User: The target is YALI0D06578p from Saccharomycetales: MSKGPNANADFQNQYNAFKESLQQLSRKIGEIEGESEEHKLVLETLQPMADDRKCFRMIGGVIVEKNVKDVQKDLETNFEQLKKVTDQLMQQYAKVQKEMKDWQVKNNVKVVQQ

The starting nanobody is: QVQLQESGGGLVQAGGSLRLSCAVSGSSLSDYDMDWYRQAPGKQRELVASLTIDGTINYADSVKGRFTITRDNAKNTVYLQMNSLKPEDTAVYYCHAFPFLGPRSGVALDYWGQGTQVTVSS

Co-folded model of the target and the binder:
């Protein structure tokens, strides 16, 4: 059996830390997926428009005049970055999930060495 | 595919009134800053009235107190009530919308109607 006077509190604190980390990653993934979907919808709206049609971008609180072709290029680049961030966050989520499972298995073992 | 369609222009005597309408199709009116512009022959297009998404209203000094911009979200229509008309109000009046397509993407387009002629005779 556990020998430390705070062993149950330590397990609970570690479990809560894993759970908090997974929840934060899940919220961030949801935020990035929402942003990705908005980019996709805007690109769909721009697709049938003429390349030289006047279009505007908000950059750092400043409205900049561009054309549809240049805005599409900007949004396509951002969309690809958002996909990469999503992939990285999902890999990190899977890693934390595996670490939590390994930790749970390790701490349920009662085998005493030596 | 936002489209703006003005109506209500015509010939009126000085001191008279007209109400212009701008019907919005392809999107909800409540998502846009909406403006009225006018262009007299040989002059540049000028802002007459604006109504922002948050409900803020601005008028050009030359029309303040005489013109009123309103919107009816149920009819998806913006109005310009023009009272005490003067010959110098003679112009083609244009409806203008400036929608953001998304706050996260930071993209906006401007849309213009084809215009409606207002002629004020002395």
């Amino acid at each position: 059996m556990s020998k430390g006077p705070n062993a149950n509190a330590d397990f609970q604190n570690q479990y809560n830390a894993f759970k908090e980390s997974l929840q934060q990653l899940s919220r961030k993934i949801g935020e990035i997926e929402g942003e990705s979907e908005e980019h996709k919808l805007v690109l769909e709206t721009l697709q049938p428009m003429a390349d030289d049609r006047k279009c505007f971008r908000m950059i750092g609180g400043v409205i900049v005049e561009k054309n549809v072709k240049d805005v599409q290029k900007d949004l396509e680049t951002n969309f690809e970055q958002l996909k990469k961030v999503t992939d990285q966050l999902m890999q990190q989520y899977a890693k934390v999930q595996k670490e939590m499972k390994d930790w749970q298995v390790k701490n349920n073992v009662k085998v005493v060495q030596q | 595919q936002v489209q703006l369609q003005e109506s209500g222009g015509g010939l009126v005597q000085a001191g008279g009134s007209l109400r212009l309408s701008c019907a919005v199709s392809g999107s909800s009116l409540s998502d846009y800053d909406m403006d009225w512009y006018r262009q007299a022959p040989g002059k540049q297009r000028e802002l007459v009235a604006s109504l922002t998404i948050d409900g803020t209203i601005n008028y050009a000094d030359s029309v303040k107190g005489r013109f009123t911009i309103t919107r009816d979200n149920a009819k998806n229509t913006v109005y310009l009530q023009m009272n005490s008309l003067k010959p110098e109000d003679t112009a083609v009046y244009y409806c203008h919308a400036f929608p953001f397509l998304g706050p996260r993407s930071g993209v906006a387009l401007d849309y213009w109607g084809q215009g409606t002629q207002v002629t004020v005779s002395s």

Expert: Every structure and outcome here is a computed prediction, not an experimental measurement.

User: Numbering each chain sequentially, do the nanobody substitutions p.Tyr32His and p.Leu109Gln raise, lower or preserve binding?

Expert: They lower predicted binding, so the starting design remains the current lead. Its Leu109, in CDR3, rests against target Leu46, Met49 and Cys55, while Tyr32, in CDR1, has no lasting contact. The mutant cannot be placed reliably, and neither substitution can be blamed alone.

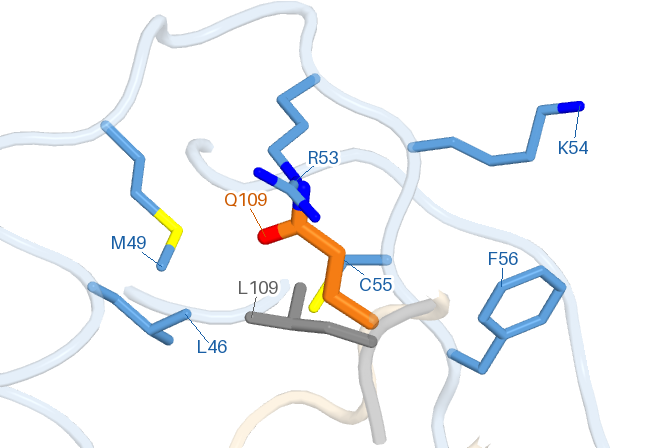
p.Leu109Gln overlaid on the earlier pose, with the old side chain gray, the new one orange, and target residues including Leu46, Met49 and Cys55 blue. The close-ups each come from a single predicted structure, whose polar contacts are dashed; the discussion ignores those that don't recur across predictions.

User: How do p.Phe98Leu, p.Gly102Ser and p.Ala108Leu affect the favourability of binding?

Expert: It is predicted to go up, making this the current lead. In CDR3, Leu108 retains the backbone hydrogen bond to target Phe56 and adds packing against Phe56, Arg57 and Ile63. Leu98 also reaches target Ile63, and Ser102 hydrogen-bonds to target Glu38, although binder Ser105 loses its backbone bonds. Fuller coverage of the hydrophobic strand surface plausibly helps.

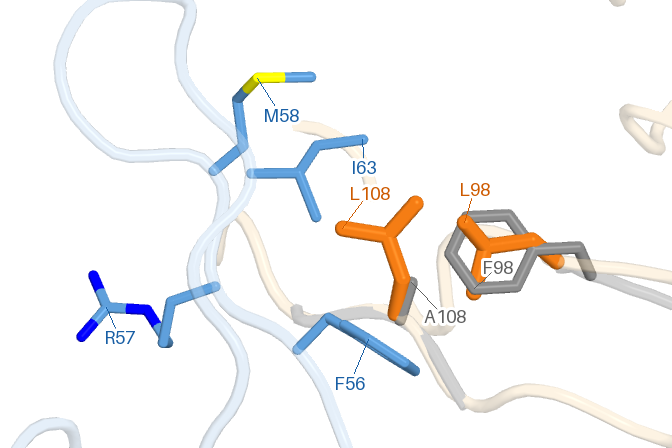
p.Ala108Leu and p.Phe98Leu with target Phe56, Arg57, Met58 and Ile63.

User: p.Pro99Val with p.Ser105Thr: keep or toss?

Expert: Keep; modelled binding improves. Ser105 touches only target His39, whereas Thr105, with its extra methyl, also meets target Glu38 and Leu75 and makes a backbone hydrogen bond to Arg57. Binder position 99 makes no stable contact either way.

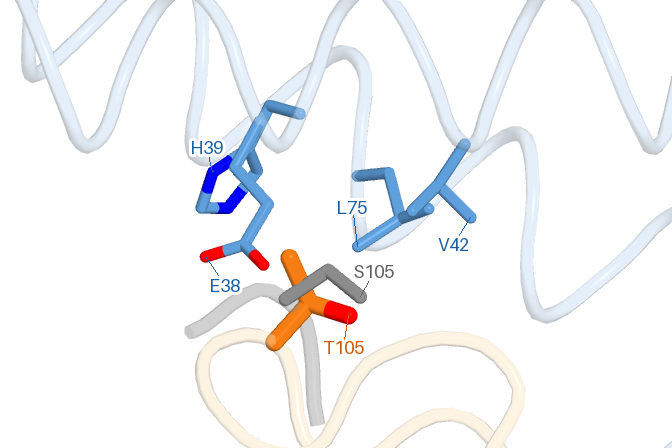
p.Ser105Thr with target Glu38, His39 and Leu75.

User: Do p.Gly106Leu, p.Leu108Ser and p.Leu109Ser raise, lower or preserve binding?

Expert: They lower predicted binding sharply, leaving no dependable arrangement. In the current lead, Gly106 pairs backbones with target Met58, and the leucines cover target residues including Met49, Cys55 and Phe56. Serines probably sacrifice that packing, while leucine may crowd the glycine site.

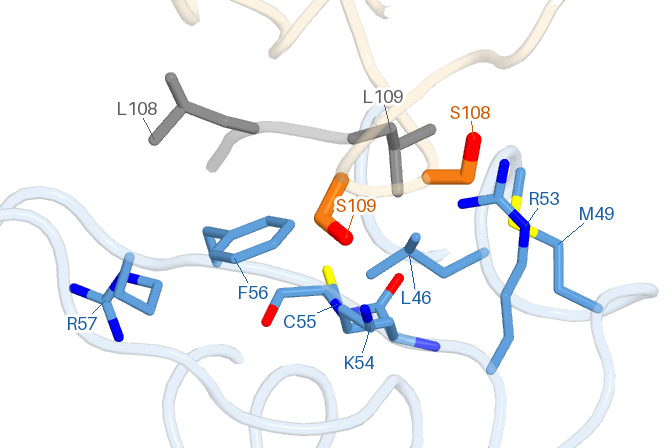
p.Leu108Ser and p.Leu109Ser overlaid on the earlier pose, near target Met49, Cys55 and Phe56.

User: How does favourability respond to p.Leu101Trp, p.Ser102His, p.Gly106Gln and p.Tyr111Trp?

Expert: It goes far down in the prediction, with no convincing complex. All four enlarge CDR3 side chains, which could disturb Leu101's fit against target Thr45 and Leu46, Ser102's hydrogen bond, or Gly106's backbone pairing.

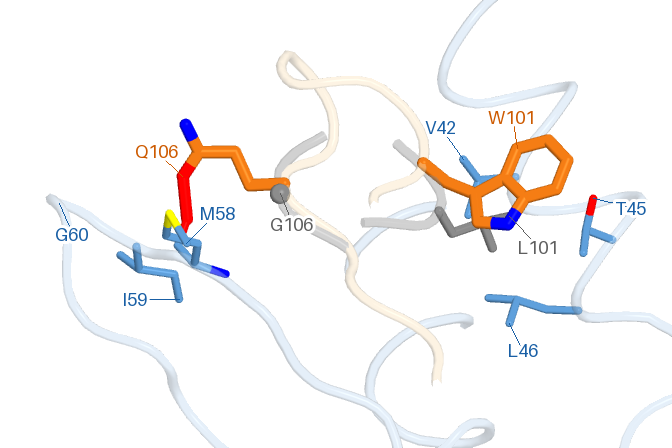
p.Leu101Trp and p.Gly106Gln with target Thr45, Leu46 and Met58.

User: Keep or toss p.Leu29Val, p.Asp33Ile, p.Val99Ala and p.Val107Ala?

Expert: Toss; computed binding worsens. Val107 nestles among the target's helical Val42, Val71 and Leu75, which the shorter alanine only grazes. The other substituted positions have little or no contact, so lost hydrophobic packing is the likeliest cause.

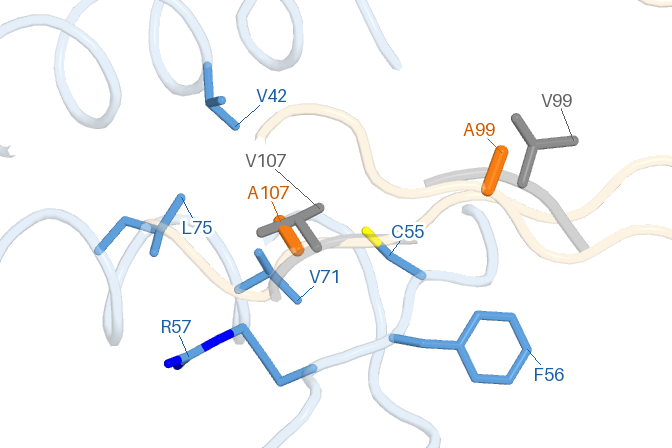
p.Val107Ala and p.Val99Ala with target Val42, Val71 and Leu75.

User: Do p.Leu101Phe, p.Thr105Tyr and p.Asp110Thr raise, lower or preserve binding?

Expert: They greatly lower expected binding, and the mutant's placement is uncertain. Leu101 and Thr105 lie against target helices, where aromatic rings may be too bulky. Asp110 contacts target Arg53 and Phe56, but the effect of replacing it cannot be separated.

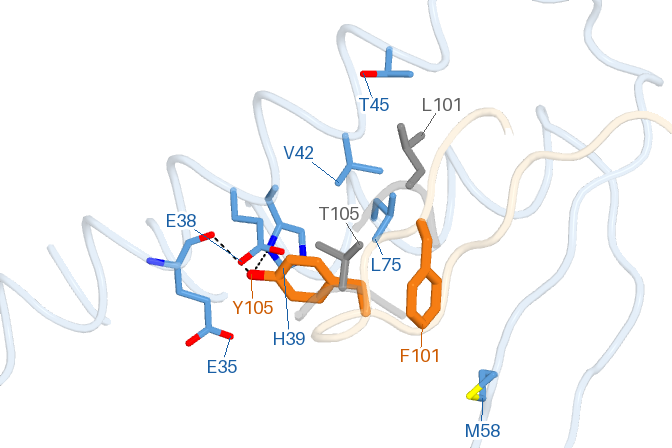
p.Thr105Tyr and p.Leu101Phe with target Glu38, His39 and Thr45.

User: What happens to favourability with p.Phe100Val, p.Arg104Gly, p.Leu108Val and p.Leu109Glu?

Expert: It is predicted to fall steeply, with no credible docking. Glycine cannot make Arg104's salt bridge to target Glu38, and glutamate would bring charge beside target Met49 and Cys55. Both valines shorten side chains touching target Met58. Any of these could contribute.

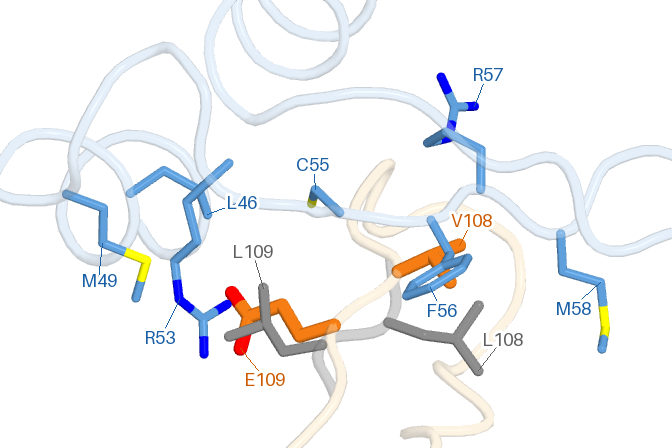
p.Leu108Val and p.Leu109Glu overlaid on the earlier pose, near target Met49, Cys55 and Phe56.

User: p.Leu101Phe, p.Gly106Arg, p.Val107Ala and p.Leu108Ile: keep or toss?

Expert: Toss; predicted binding is much worse, and no trustworthy pose emerges. Binder residues 106 to 108 normally run along the target strand, bonding to Met58 and Phe56. Replacing glycine while trimming Val107 may undermine both that pairing and the adjacent packing.

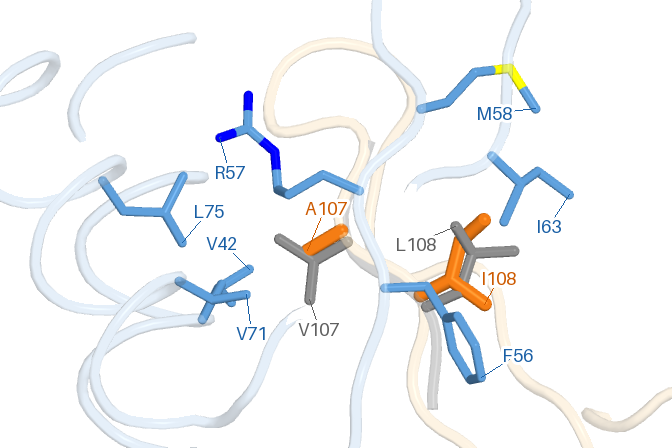
p.Leu108Ile and p.Val107Ala with target Val42, Phe56 and Met58.

User: Do p.Leu108Gly, p.Asp110Glu and p.Tyr111Gln raise, lower or preserve binding?

Expert: They lower modelled binding. Gly108 keeps the backbone bond but loses leucine's packing against target Phe56, Arg57, Met58 and Ile63, and Gln111 loses a faint contact with target Arg53. Glu110 gains a salt bridge to target Lys54, apparently too little compensation.

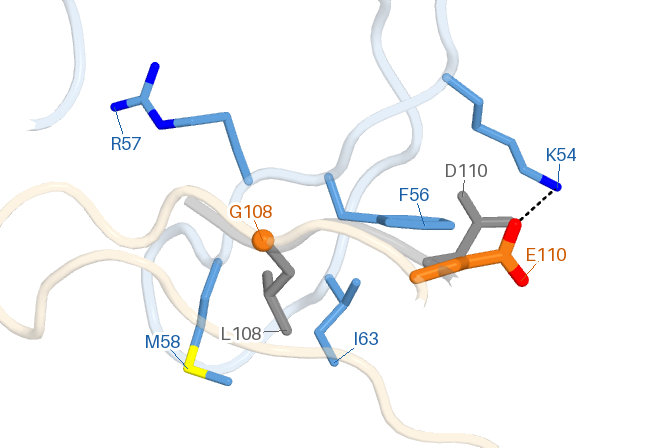
p.Leu108Gly and p.Asp110Glu with target Lys54, Phe56 and Ile63.

User: How is favourability affected by p.Asp31Leu, p.Leu109Gln and p.Asp110Thr?

Expert: It goes up in the prediction, and this becomes the current lead. Gln109 still lies against target Met49 and Arg53, and its amide adds a hydrogen bond to the target's Lys54 backbone, which leucine's side chain cannot do. Thr110 preserves aspartate's contacts, Leu31 makes no stable ones, and Tyr32 now reaches target Met58 and Ile63. Given the first mutant, glutamine's value seems to depend on context.

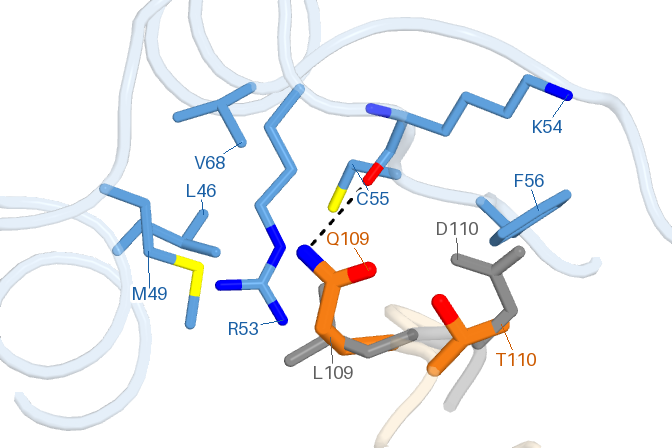
p.Leu109Gln and p.Asp110Thr with target Met49, Arg53, Lys54 and Phe56.

User: Keep or toss p.Leu98Val, p.Ser102Glu, p.Thr105Gly and p.Tyr111His?

Expert: Toss; computed binding worsens greatly, leaving the geometry unresolved. Glu102 might repel target Glu38, serine's bonding partner. Shrinking Leu98 and Thr105 could also cost packing against target Phe56 and His39, respectively.

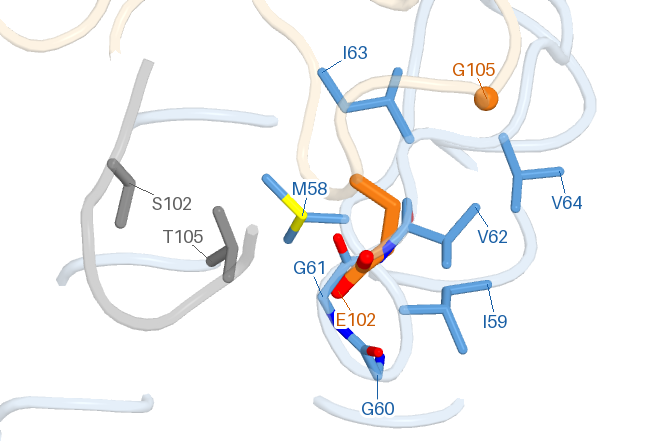
p.Thr105Gly and p.Ser102Glu overlaid on the earlier pose, with target Met58 through Val64.

User: Do p.Val107Ala and p.Gln109Leu raise, lower or preserve binding?

Expert: They lower predicted binding substantially. Ala107 again only skims target Val42 and Val71. Leu109 touches target Met49 and Cys55 but forfeits the bond to Lys54. Both losses may matter.

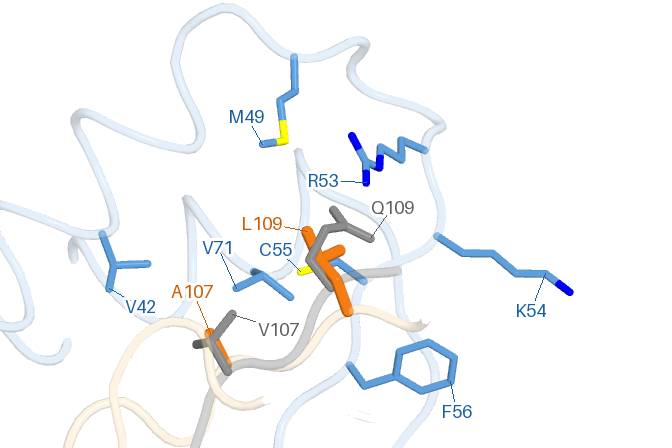
p.Gln109Leu and p.Val107Ala with target Val42, Met49, Lys54 and Val71.

User: How does favourability change with p.Leu101Tyr, p.Ser102Trp, p.Gly106Asp and p.Leu108Thr?

Expert: It is expected to drop heavily, and no reliable complex emerges. Threonine offers target Phe56 and Met58 less hydrophobic surface than leucine, the aromatics may crowd the target helix, and aspartate may distort glycine's backbone pairing.

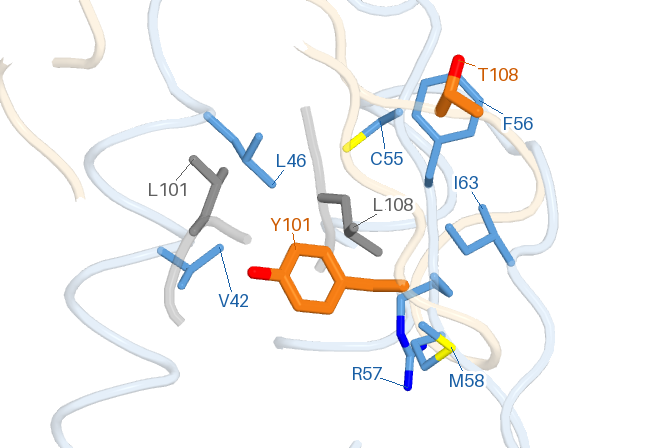
p.Leu108Thr and p.Leu101Tyr overlaid on the earlier pose, near target Val42, Phe56 and Met58.

User: p.Tyr32Lys, p.Asp33Ile, p.Gln109Leu and p.Thr110Asp: keep or toss?

Expert: Either; predicted binding is about the same, so the current lead stays. Lys32 keeps target Ile63 but loses Met58, Ile33 brushes that same isoleucine, and Asp110 matches threonine's contacts. Leu109 again gives up the bond to target Lys54, suggesting that p.Val107Ala drives the large loss when paired with p.Gln109Leu.

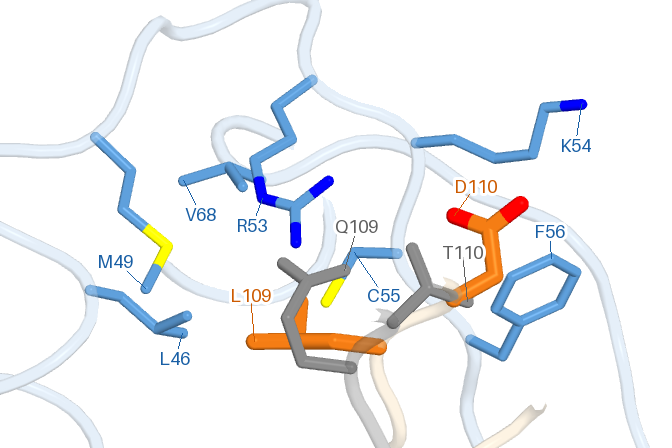
p.Gln109Leu and p.Thr110Asp with target Met49, Arg53, Cys55 and Phe56.

User: Do p.Ser28Thr, p.Tyr32His, p.Ile53Ala and p.Phe100Val raise, lower or preserve binding?

Expert: They raise modelled binding and are carried forward. His32 retains target Ile63, but binder positions 32 and 100 both lose target Met58. Binder Thr28 and Ala53, the latter in CDR2, make no lasting contact. Although Gln109 gains target Cys55, the contacts do not clearly explain the improvement.

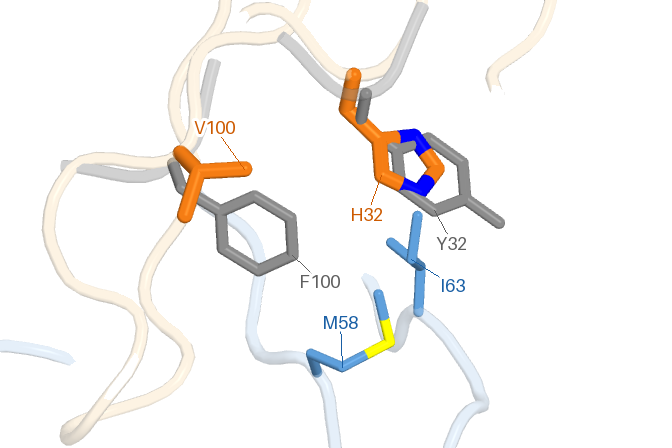
p.Tyr32His and p.Phe100Val with target Met58 and Ile63.

User: Which design is best overall?

Expert: That last mutant, which is predicted to bind far better than the start, with moderate confidence in its interface: QVQLQESGGGLVQAGGSLRLSCAVSGSTLSLHDMDWYRQAPGKQRELVASLTADGTINYADSVKGRFTITRDNAKNTVYLQMNSLKPEDTAVYYCHALVVLSPRTGVLQTYWGQGTQVTVSS

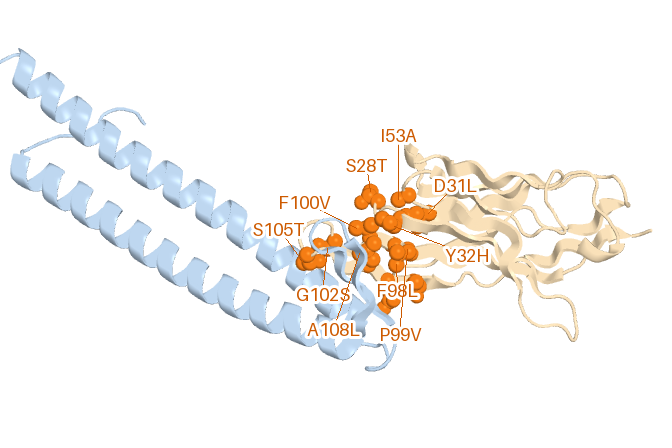
The final complex, with the target pale blue, the binder pale orange and side chains differing from the start as orange spheres.

User: What does this target want from a binder?

Expert: The predictions favour a CDR3 that pairs its backbone with target Phe56 and Met58 through Gly106 and Leu108. Val107 supplies hydrophobic bulk against target Val42, Val71 and Leu75, while binder leucines 98, 101 and 108 cover nearby surfaces. Around target Glu38, they favour the binder's positive Arg104 and small, polar Ser102 and Thr105. Binder position 109 accepts glutamine or leucine, and 110 threonine or aspartate.

They disfavour shrinking Val107 or Leu108, replacing Gly106, and putting aromatics at binder position 101, although each of those warnings comes from mutants carrying several substitutions.